# Nanobody Design Against a Fusobacterium Tetratricopeptide Repeat Protein

The target was a tetratricopeptide repeat family protein from *Fusobacterium*, possibly a single domain of it. The site was largely helical, mixing hydrophobic and charged side chains, with a loop along one edge. The binder was a 125-residue nanobody. Every structure here, and every gain, loss or lack of change in binding, was computed rather than measured.

Target sequence: MLLEEEKNSAVSFNIALCYLKSQKYETVLFYLEKALAEIKRNRSIEISKDNYPELLAFEEENEAYTKPMLYLTPLQFPDLAREQILRLMVDILFILEKKEDMYRVINSLKNKNYKNVKDKIKRS

Starting nanobody: QVQLVESGGGLVQAGGSLRLACIASGRTSSIVSMAWFRQAPGKEREFVAAILLLFGVAYYGESVKGRFTISRDNAKNTVYLQMNRLKPEDTAVYFCAADKNYNVGAGDPSEYDFWGQGTQVTVSS

In silico complex, binder last:
């Protein structure tokens, strides 16, 4: 577990995962929003069908967004970190039945093809 | 479309306080964060503070941290900037901005989709 003294989006995200295990969903959302705020702009490798088609397809289907985020992910791949945070926010907002907020988050995703998102659109 | 209107600017003595307001109107359900930027004559637009609207998480530029507080009232679609212990170097036009996409790099003006016209803050020595 990373120390909270270093302001890094992965730390806040991983704290959110700890509260998710305790089903403290409102606290999860707070730390996910904090993780979004802590992403800093830098030059990044953009993951797309044009550049990394197999990686993108894998990311759309896997559940890695529910696992601890690596410290380097928000530093090297801020767009990926952002997308992972938003994917988890969708799940939590669905659990909380906050439909309008959930669709607001879905609309913010650059990739609309993530499995968890498509499942929530179908079920809502 | 979202429209942003700033108010509360003016002239104040160094060490004094001002409270800016930014009222959002139009399709406000589409915005996820709001921010304040400022621009002094001859300088680039500088990030001041931002707030994420879902839970009110706030963050600040280094030059204003500890002196300025951003807050929100979602029922009124309004964001406030409380500016305390003002210094002459805080003199600038203050702009409200809004983002609909949770863009990375919240301190970058290019990441914000909607902008207000600005309100002048002048801090006399």
């Amino acid at each position: 577990m990373l120390l909270e003294e270093e302001k890094n989006s992965a730390v806040s995200f991983n704290i959110a995962l700890c509260y998710l295990k305790s089903q403290k969903y409102e606290t999860v959302l707070f730390y996910l929003e904090k993780a979004l705020a802590e992403i800093k702009r830098n030059r990044s490798i953009e993951i797309s069908k044009d550049n990394y088609p197999e990686l993108l397809a894998f990311e759309e289907e896997n559940e890695a967004y529910t696992k601890p985020m690596l410290y380097l992910t928000p530093l090297q791949f801020p767009d990926l970190a952002r997308e992972q945070i938003l994917r988890l926010m969708v799940d939590i907002l669905f659990i909380l039945e906050k439909k309008e907020d959930m669709y607001r988050v879905i609309n913010s995703l650059k990739n609309k093809n993530y499995k968890n998102v498509k499942d929530k659109i179908k079920r809502s | 479309q979202v429209q942003l209107v700033e108010s509360g600017g003016g002239l104040v003595q160094a060490g004094g306080s001002l409270r800016l307001a930014c009222i959002a109107s139009g399709r406000t359900s589409s915005i996820v964060s709001m921010a304040w930027f400022r621009q002094a004559p001859g300088k680039e637009r500088e990030f001041v503070a931002a707030i994420l609207l879902l839970f009110g998480v706030a963050y600040y530029g280094e030059s204003v941290k500890g002196r300025f507080t951003i807050s929100r009232d979602n029922a009124k679609n309004t964001v406030y900037l409380q500016m305390n212990r003002l210094k002459p170097e805080d003199t600038a036009v203050y702009f409200c901005a809004a983002d609909k996409n949770y863009n990375v790099g919240a301190g970058d003006p290019s990441e914000y989709d909607f902008w207000g016209q600005g309100t002048q803050v002048t801090v006399s020595s």

Residues are numbered sequentially along each chain, without an antibody numbering scheme. In the starting model, the nanobody's CDR1 met target R104, CDR2 lay along the helix bearing target E33, and CDR3 reached target L36, R41, R82 and S108. All substitutions were in the nanobody, and each mutant was made from and compared with the current lead, initially this starting design.

## CDR2 and the helix bearing target E33

The mutant L54→N/G56→S/E111→N was predicted to bind worse. In the lead, the backbones of L54 and G56 hydrogen-bonded to target E33, and L54 rested against target D101, while E111 only grazed target R41. The mutant could not be placed reliably on the target. Replacing the flexible glycine may have strained CDR2, but the three effects could not be separated.

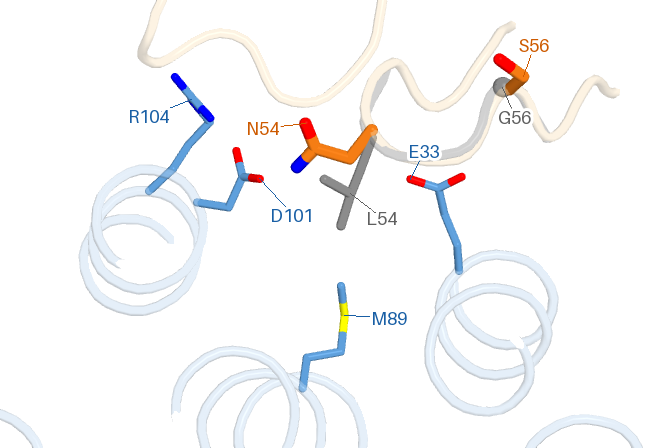
L54→N/G56→S laid onto the earlier design's pose near target E33, M89, D101 and R104, with old side chains gray, new ones orange and target residues blue. In every panel, a dashed line is a polar contact in that particular model; the text counts only contacts that most of the models share.

L52→I/Y102→N/D108→Q was predicted to be strongly deleterious. L52 had contacted target E33 and A37, Y102 had nestled against target L36, L86 and S108, and D108 had formed a salt bridge with target R41. No dependable binding mode emerged. Losing both an aromatic ring and a charge pair was a plausible cause.

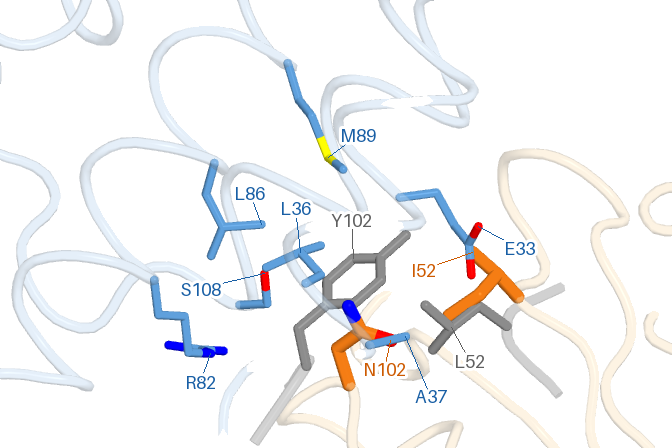
Y102→N and L52→I near target E33, L36, A37, R82 and L86.

The single substitution L52→H was predicted to make binding much worse, and it also left the pose uncertain. Since nothing else changed, position 52 was evidently sensitive. The polar imidazole was probably a poor replacement for leucine against the methyl group of target A37 and the aliphatic part of target E33.

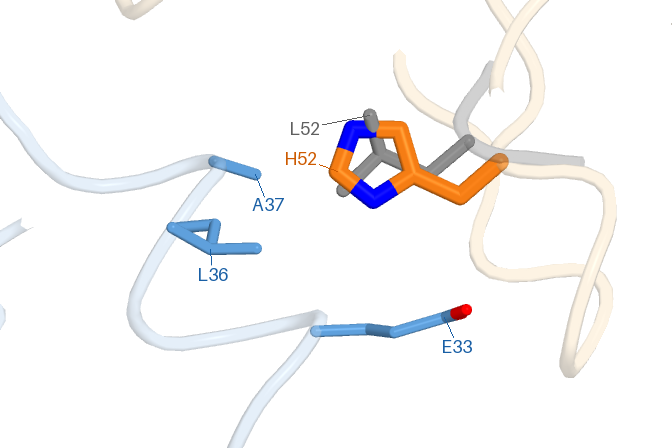
L52→H beside target E33, L36 and A37.

## CDR3 and the surface around target L36 and R82

N101→Y was predicted to be neutral. The backbone hydrogen bond from position 101 to target R82 gave way to contacts with target N107 and S108. Nanobody Y102 gained a backbone hydrogen bond to target S108 as K100 lost one, and L54 lost contact with target D101. These exchanges apparently cancelled, and the substitution was not kept.

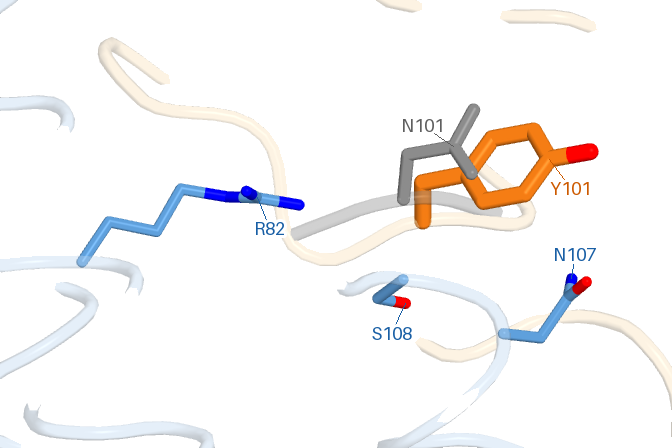
N101→Y with target R82, N107 and S108.

Worse binding was predicted for L52→N/V104→L. The lead's V104 sat against target I39, P78 and R82, but the mutant had no trustworthy pose to compare. Asparagine, like histidine, made position 52 more polar, which could explain the decline, although the larger leucine at 104 may have contributed.

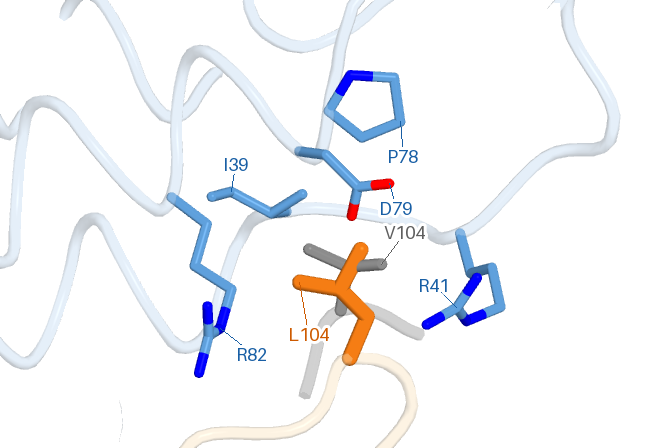
V104→L among target I39, R41, P78 and R82.

L54→R/V57→R/V104→E was predicted to bind far worse. It put charges at three hydrophobic contact positions, including V57, which had lain against target F30, E33 and K34. The model gave no reliable complex. Although opposite charges lay nearby on the target, burying a charged group costs hydration, and any new pairing presumably failed to repay it.

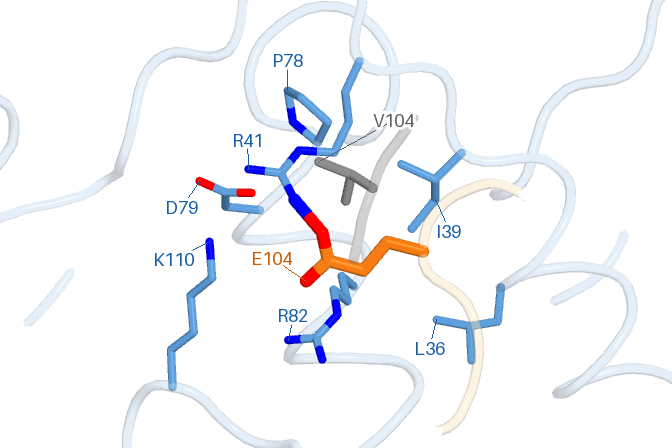
V104→E near target L36, I39, R41, P78 and R82.

For Y59→L/Y102→E, the prediction was strongly deleterious. Y59 had covered target A37, while Y102 had combined side-chain packing with a backbone hydrogen bond to target R82. The new pose was unresolved, but a carboxylate seemed ill suited to the space between target L36 and L86.

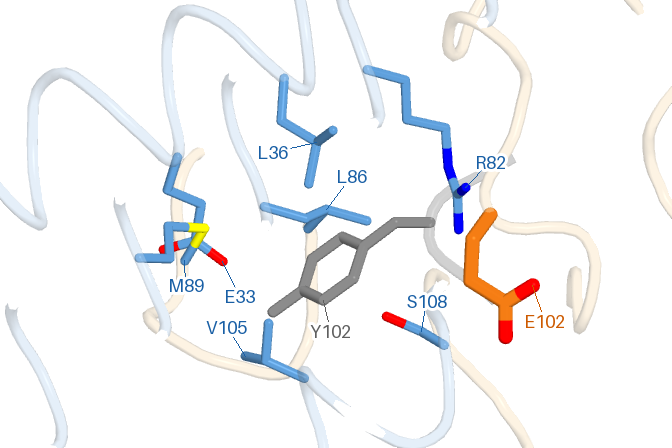
Y102→E near target L36, R82, L86, M89 and S108.

L53→K/Y59→M was predicted to bind about as well as the current lead. M59 preserved the contact with target A37, suggesting that a ring was unnecessary there. L53 had scarcely reached target E33, and its replacement put a positive charge near target R104. Nanobody K100 also lost its backbone hydrogen bond to target S108. Neither substitution was retained.

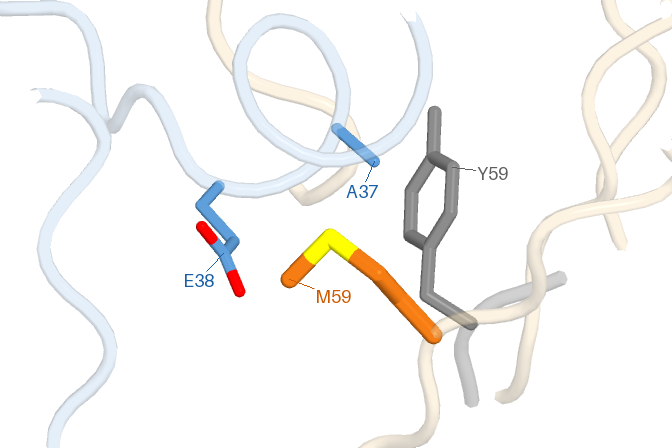
Y59→M beside target A37 and E38.

Y102→Q/G105→Y was predicted to bind much worse, and no credible pose was found. Glutamine removed the ring that had met target L36 and L86, while tyrosine added bulk where G105 had only brushed target I39 and R41. Either could have disrupted the fit of CDR3.

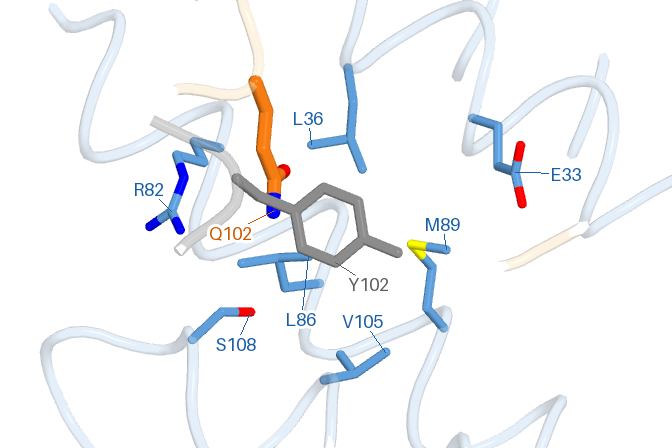
Y102→Q near target L36, R82, L86, V105 and S108.

On its own, V104→Q was predicted to be neutral. Valine's packing against target I39, P78 and R82 was replaced by glancing contacts with target L36, A37 and I39. Those valine contacts therefore seemed dispensable, but with no gain, the starting design remained the lead.

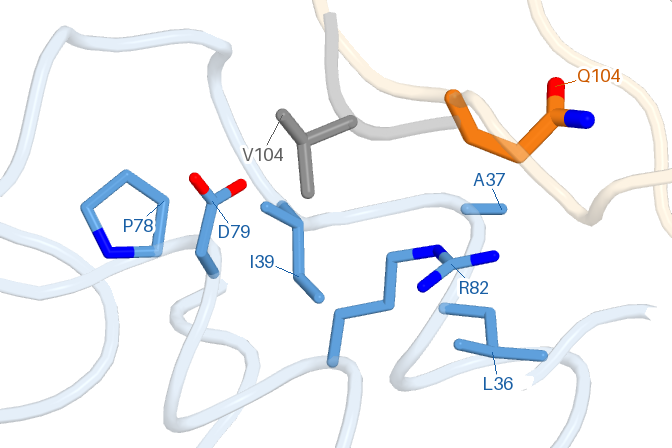
V104→Q with target L36, A37, I39, P78 and R82.

## The edge near target R41 and the patch around target F30

S33→D/E111→W was predicted to be beneficial and became the current lead. Nanobody position 33 made no persistent target contact before or after. W111 settled against target R41, which the glutamate had hardly reached, and an indole offers a broad surface for an arginine side chain. Nanobody N101 gained a backbone hydrogen bond to target S108 and V104 gained contact with target L36, while L54 left target D101. Tryptophan was the more obvious explanation, but aspartate could have acted indirectly on the loops.

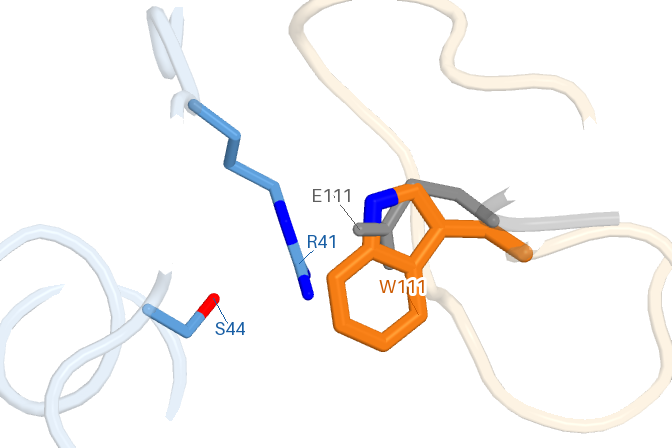
E111→W beside target R41 and S44.

Added to this lead, F55→S was predicted to bind better and was carried forward. Phenylalanine had contacted target L29, F30 and E33. Serine gave up some of that packing, but kept the F30 contact and the backbone hydrogen bond to E33, and added a side-chain hydrogen bond to the same glutamate. Nanobody Y102 also gained a hydrogen bond to target E33, while L54 traded its backbone bond there for packing. Better hydrogen bonding around the carboxylate may have outweighed the lost ring.

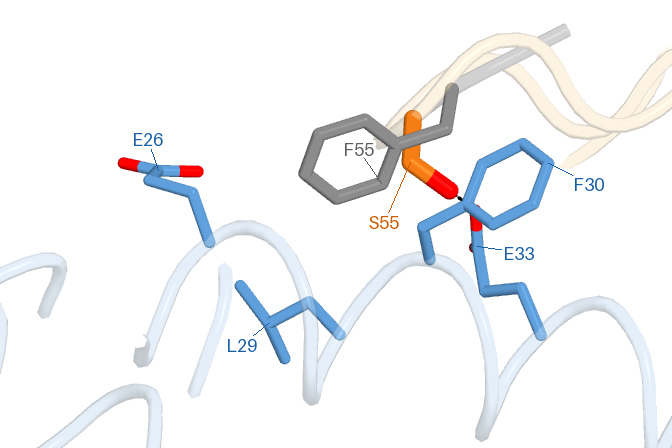
F55→S near target E26, L29, F30 and E33.

L52→F/S55→M/N103→G was predicted to bind far better and took over as the lead. Where L52 had by then contacted only target E33, F52 also reached L36 and A37. M55 extended across target E26, L29, F30 and E33 and kept its backbone hydrogen bond. G103 lightly touched target L36, whereas asparagine had made no steady contact.

The hydrogen bonds shifted as well. The backbones of nanobody G56 and V57 bonded to target E33, while the side-chain bonds from positions 55 and 102 disappeared, as did the L54 contact there. Nanobody N101 lost its backbone bond to target R82 and gained packing with target S108. Broader hydrophobic coverage and a well-seated CDR2 backbone plausibly explained the gain, though no substitution could be credited alone.

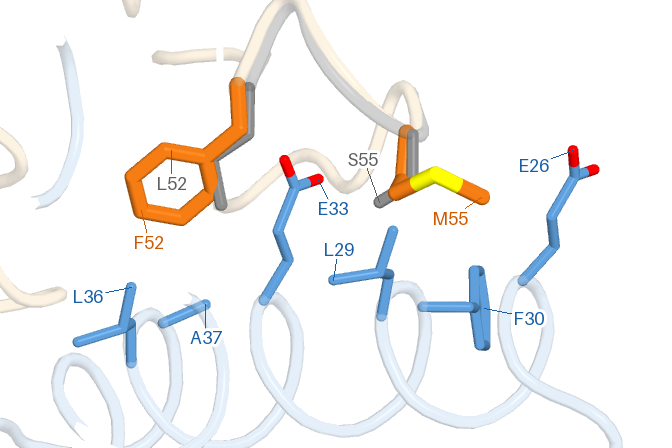
S55→M and L52→F along target E26, L29, F30, E33, L36 and A37.

## The loops flanking target E33 and R104

V32→K/G103→I was predicted to be strongly deleterious. K32 still contacted target R104, now placing like charges together, and I103 lost glycine's light contact with target L36. Nanobody G56 and V57 lost their backbone bonds to target E33, and Y102 lost contact with target V105. Charge repulsion or a β-branched residue constraining CDR3 might have shifted the interface.

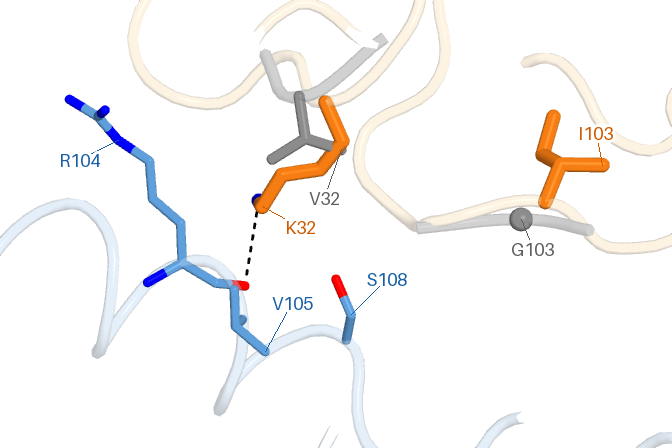
V32→K and G103→I with target R104, V105 and S108.

M55→Y/K100→Q was predicted to bind worse. Y55 kept methionine's contacts and added a hydrogen bond to target E26, and Q100 made a backbone bond to target S108, which lysine had only skimmed. However, nanobody G56 and V57 again lost their bonds to target E33, and D108 lost one to target N42. As with phenylalanine, a rigid ring at 55 may have hindered the seating of CDR2, although Q100 could have shared responsibility.

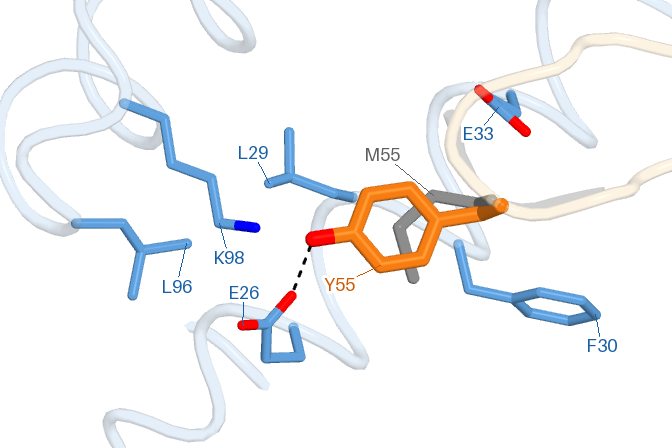
M55→Y near target E26, L29, F30 and E33.

Much worse binding was predicted for Y59→K/Y102→T/G103→Y. Y102 had spanned target L36, L86, M89, V105 and S108, but threonine kept only the backbone bond to target R82. Y103 took over part of that surface, reaching target L36, L86 and S108, and K59 added a hydrogen bond to the backbone of target A37. Nanobody V104 and W111 gained contact with target R41, but G105 lost its backbone bond with target I39 and M55 left target E26. Moving the ring one position along apparently could not reproduce the original fit.

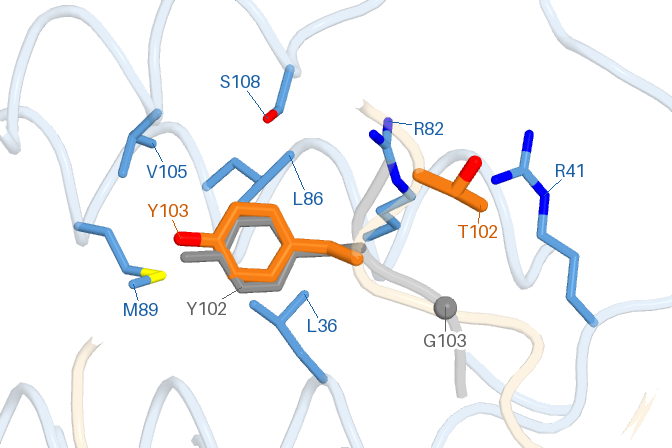
Y102→T and G103→Y, with the old binder laid onto the new pose, near target L36, R82, L86, M89, V105 and S108.

## What the target wants from a binder

The best design overall carried S33→D/L52→F/F55→M/N103→G/E111→W. It was predicted to bind far better than the starting nanobody, and its interface was modelled with confidence.

Final nanobody: QVQLVESGGGLVQAGGSLRLACIASGRTSSIVDMAWFRQAPGKEREFVAAIFLLMGVAYYGESVKGRFTISRDNAKNTVYLQMNRLKPEDTAVYFCAADKNYGVGAGDPSWYDFWGQGTQVTVSS

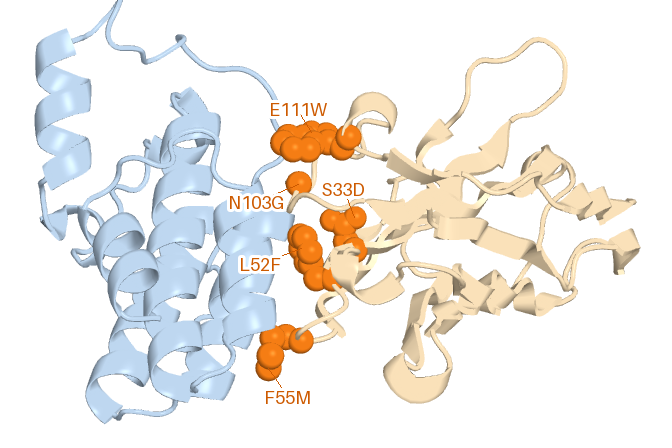
The whole final complex, with the target pale blue, the nanobody pale orange and side chains differing from the start shown as orange spheres.

The predictions favored a CDR2 that covered the target helix from E26 to A37 while the backbone of nanobody residues 55 to 57 hydrogen-bonded to target E33. Position 52 did best with phenylalanine and poorly with polar replacements. At 55, serine was preferred to phenylalanine, and flexible methionine featured in the best combination.

In CDR3, the predictions favored tyrosine at 102 against target L36, L86, M89 and V105. Every mutant replacing it fared much worse, though each carried other substitutions. Glycine at 103 and 105 and tryptophan at 111 belonged to the best design, where W111 lay against target R82. Positions 59, 101 and 104 each tolerated an uncharged alternative.

The predictions argued against charges on the hydrophobic contacts, bulk in place of the CDR3 glycines, and added hydrogen bonds that came at the expense of the backbone's hold on target E33.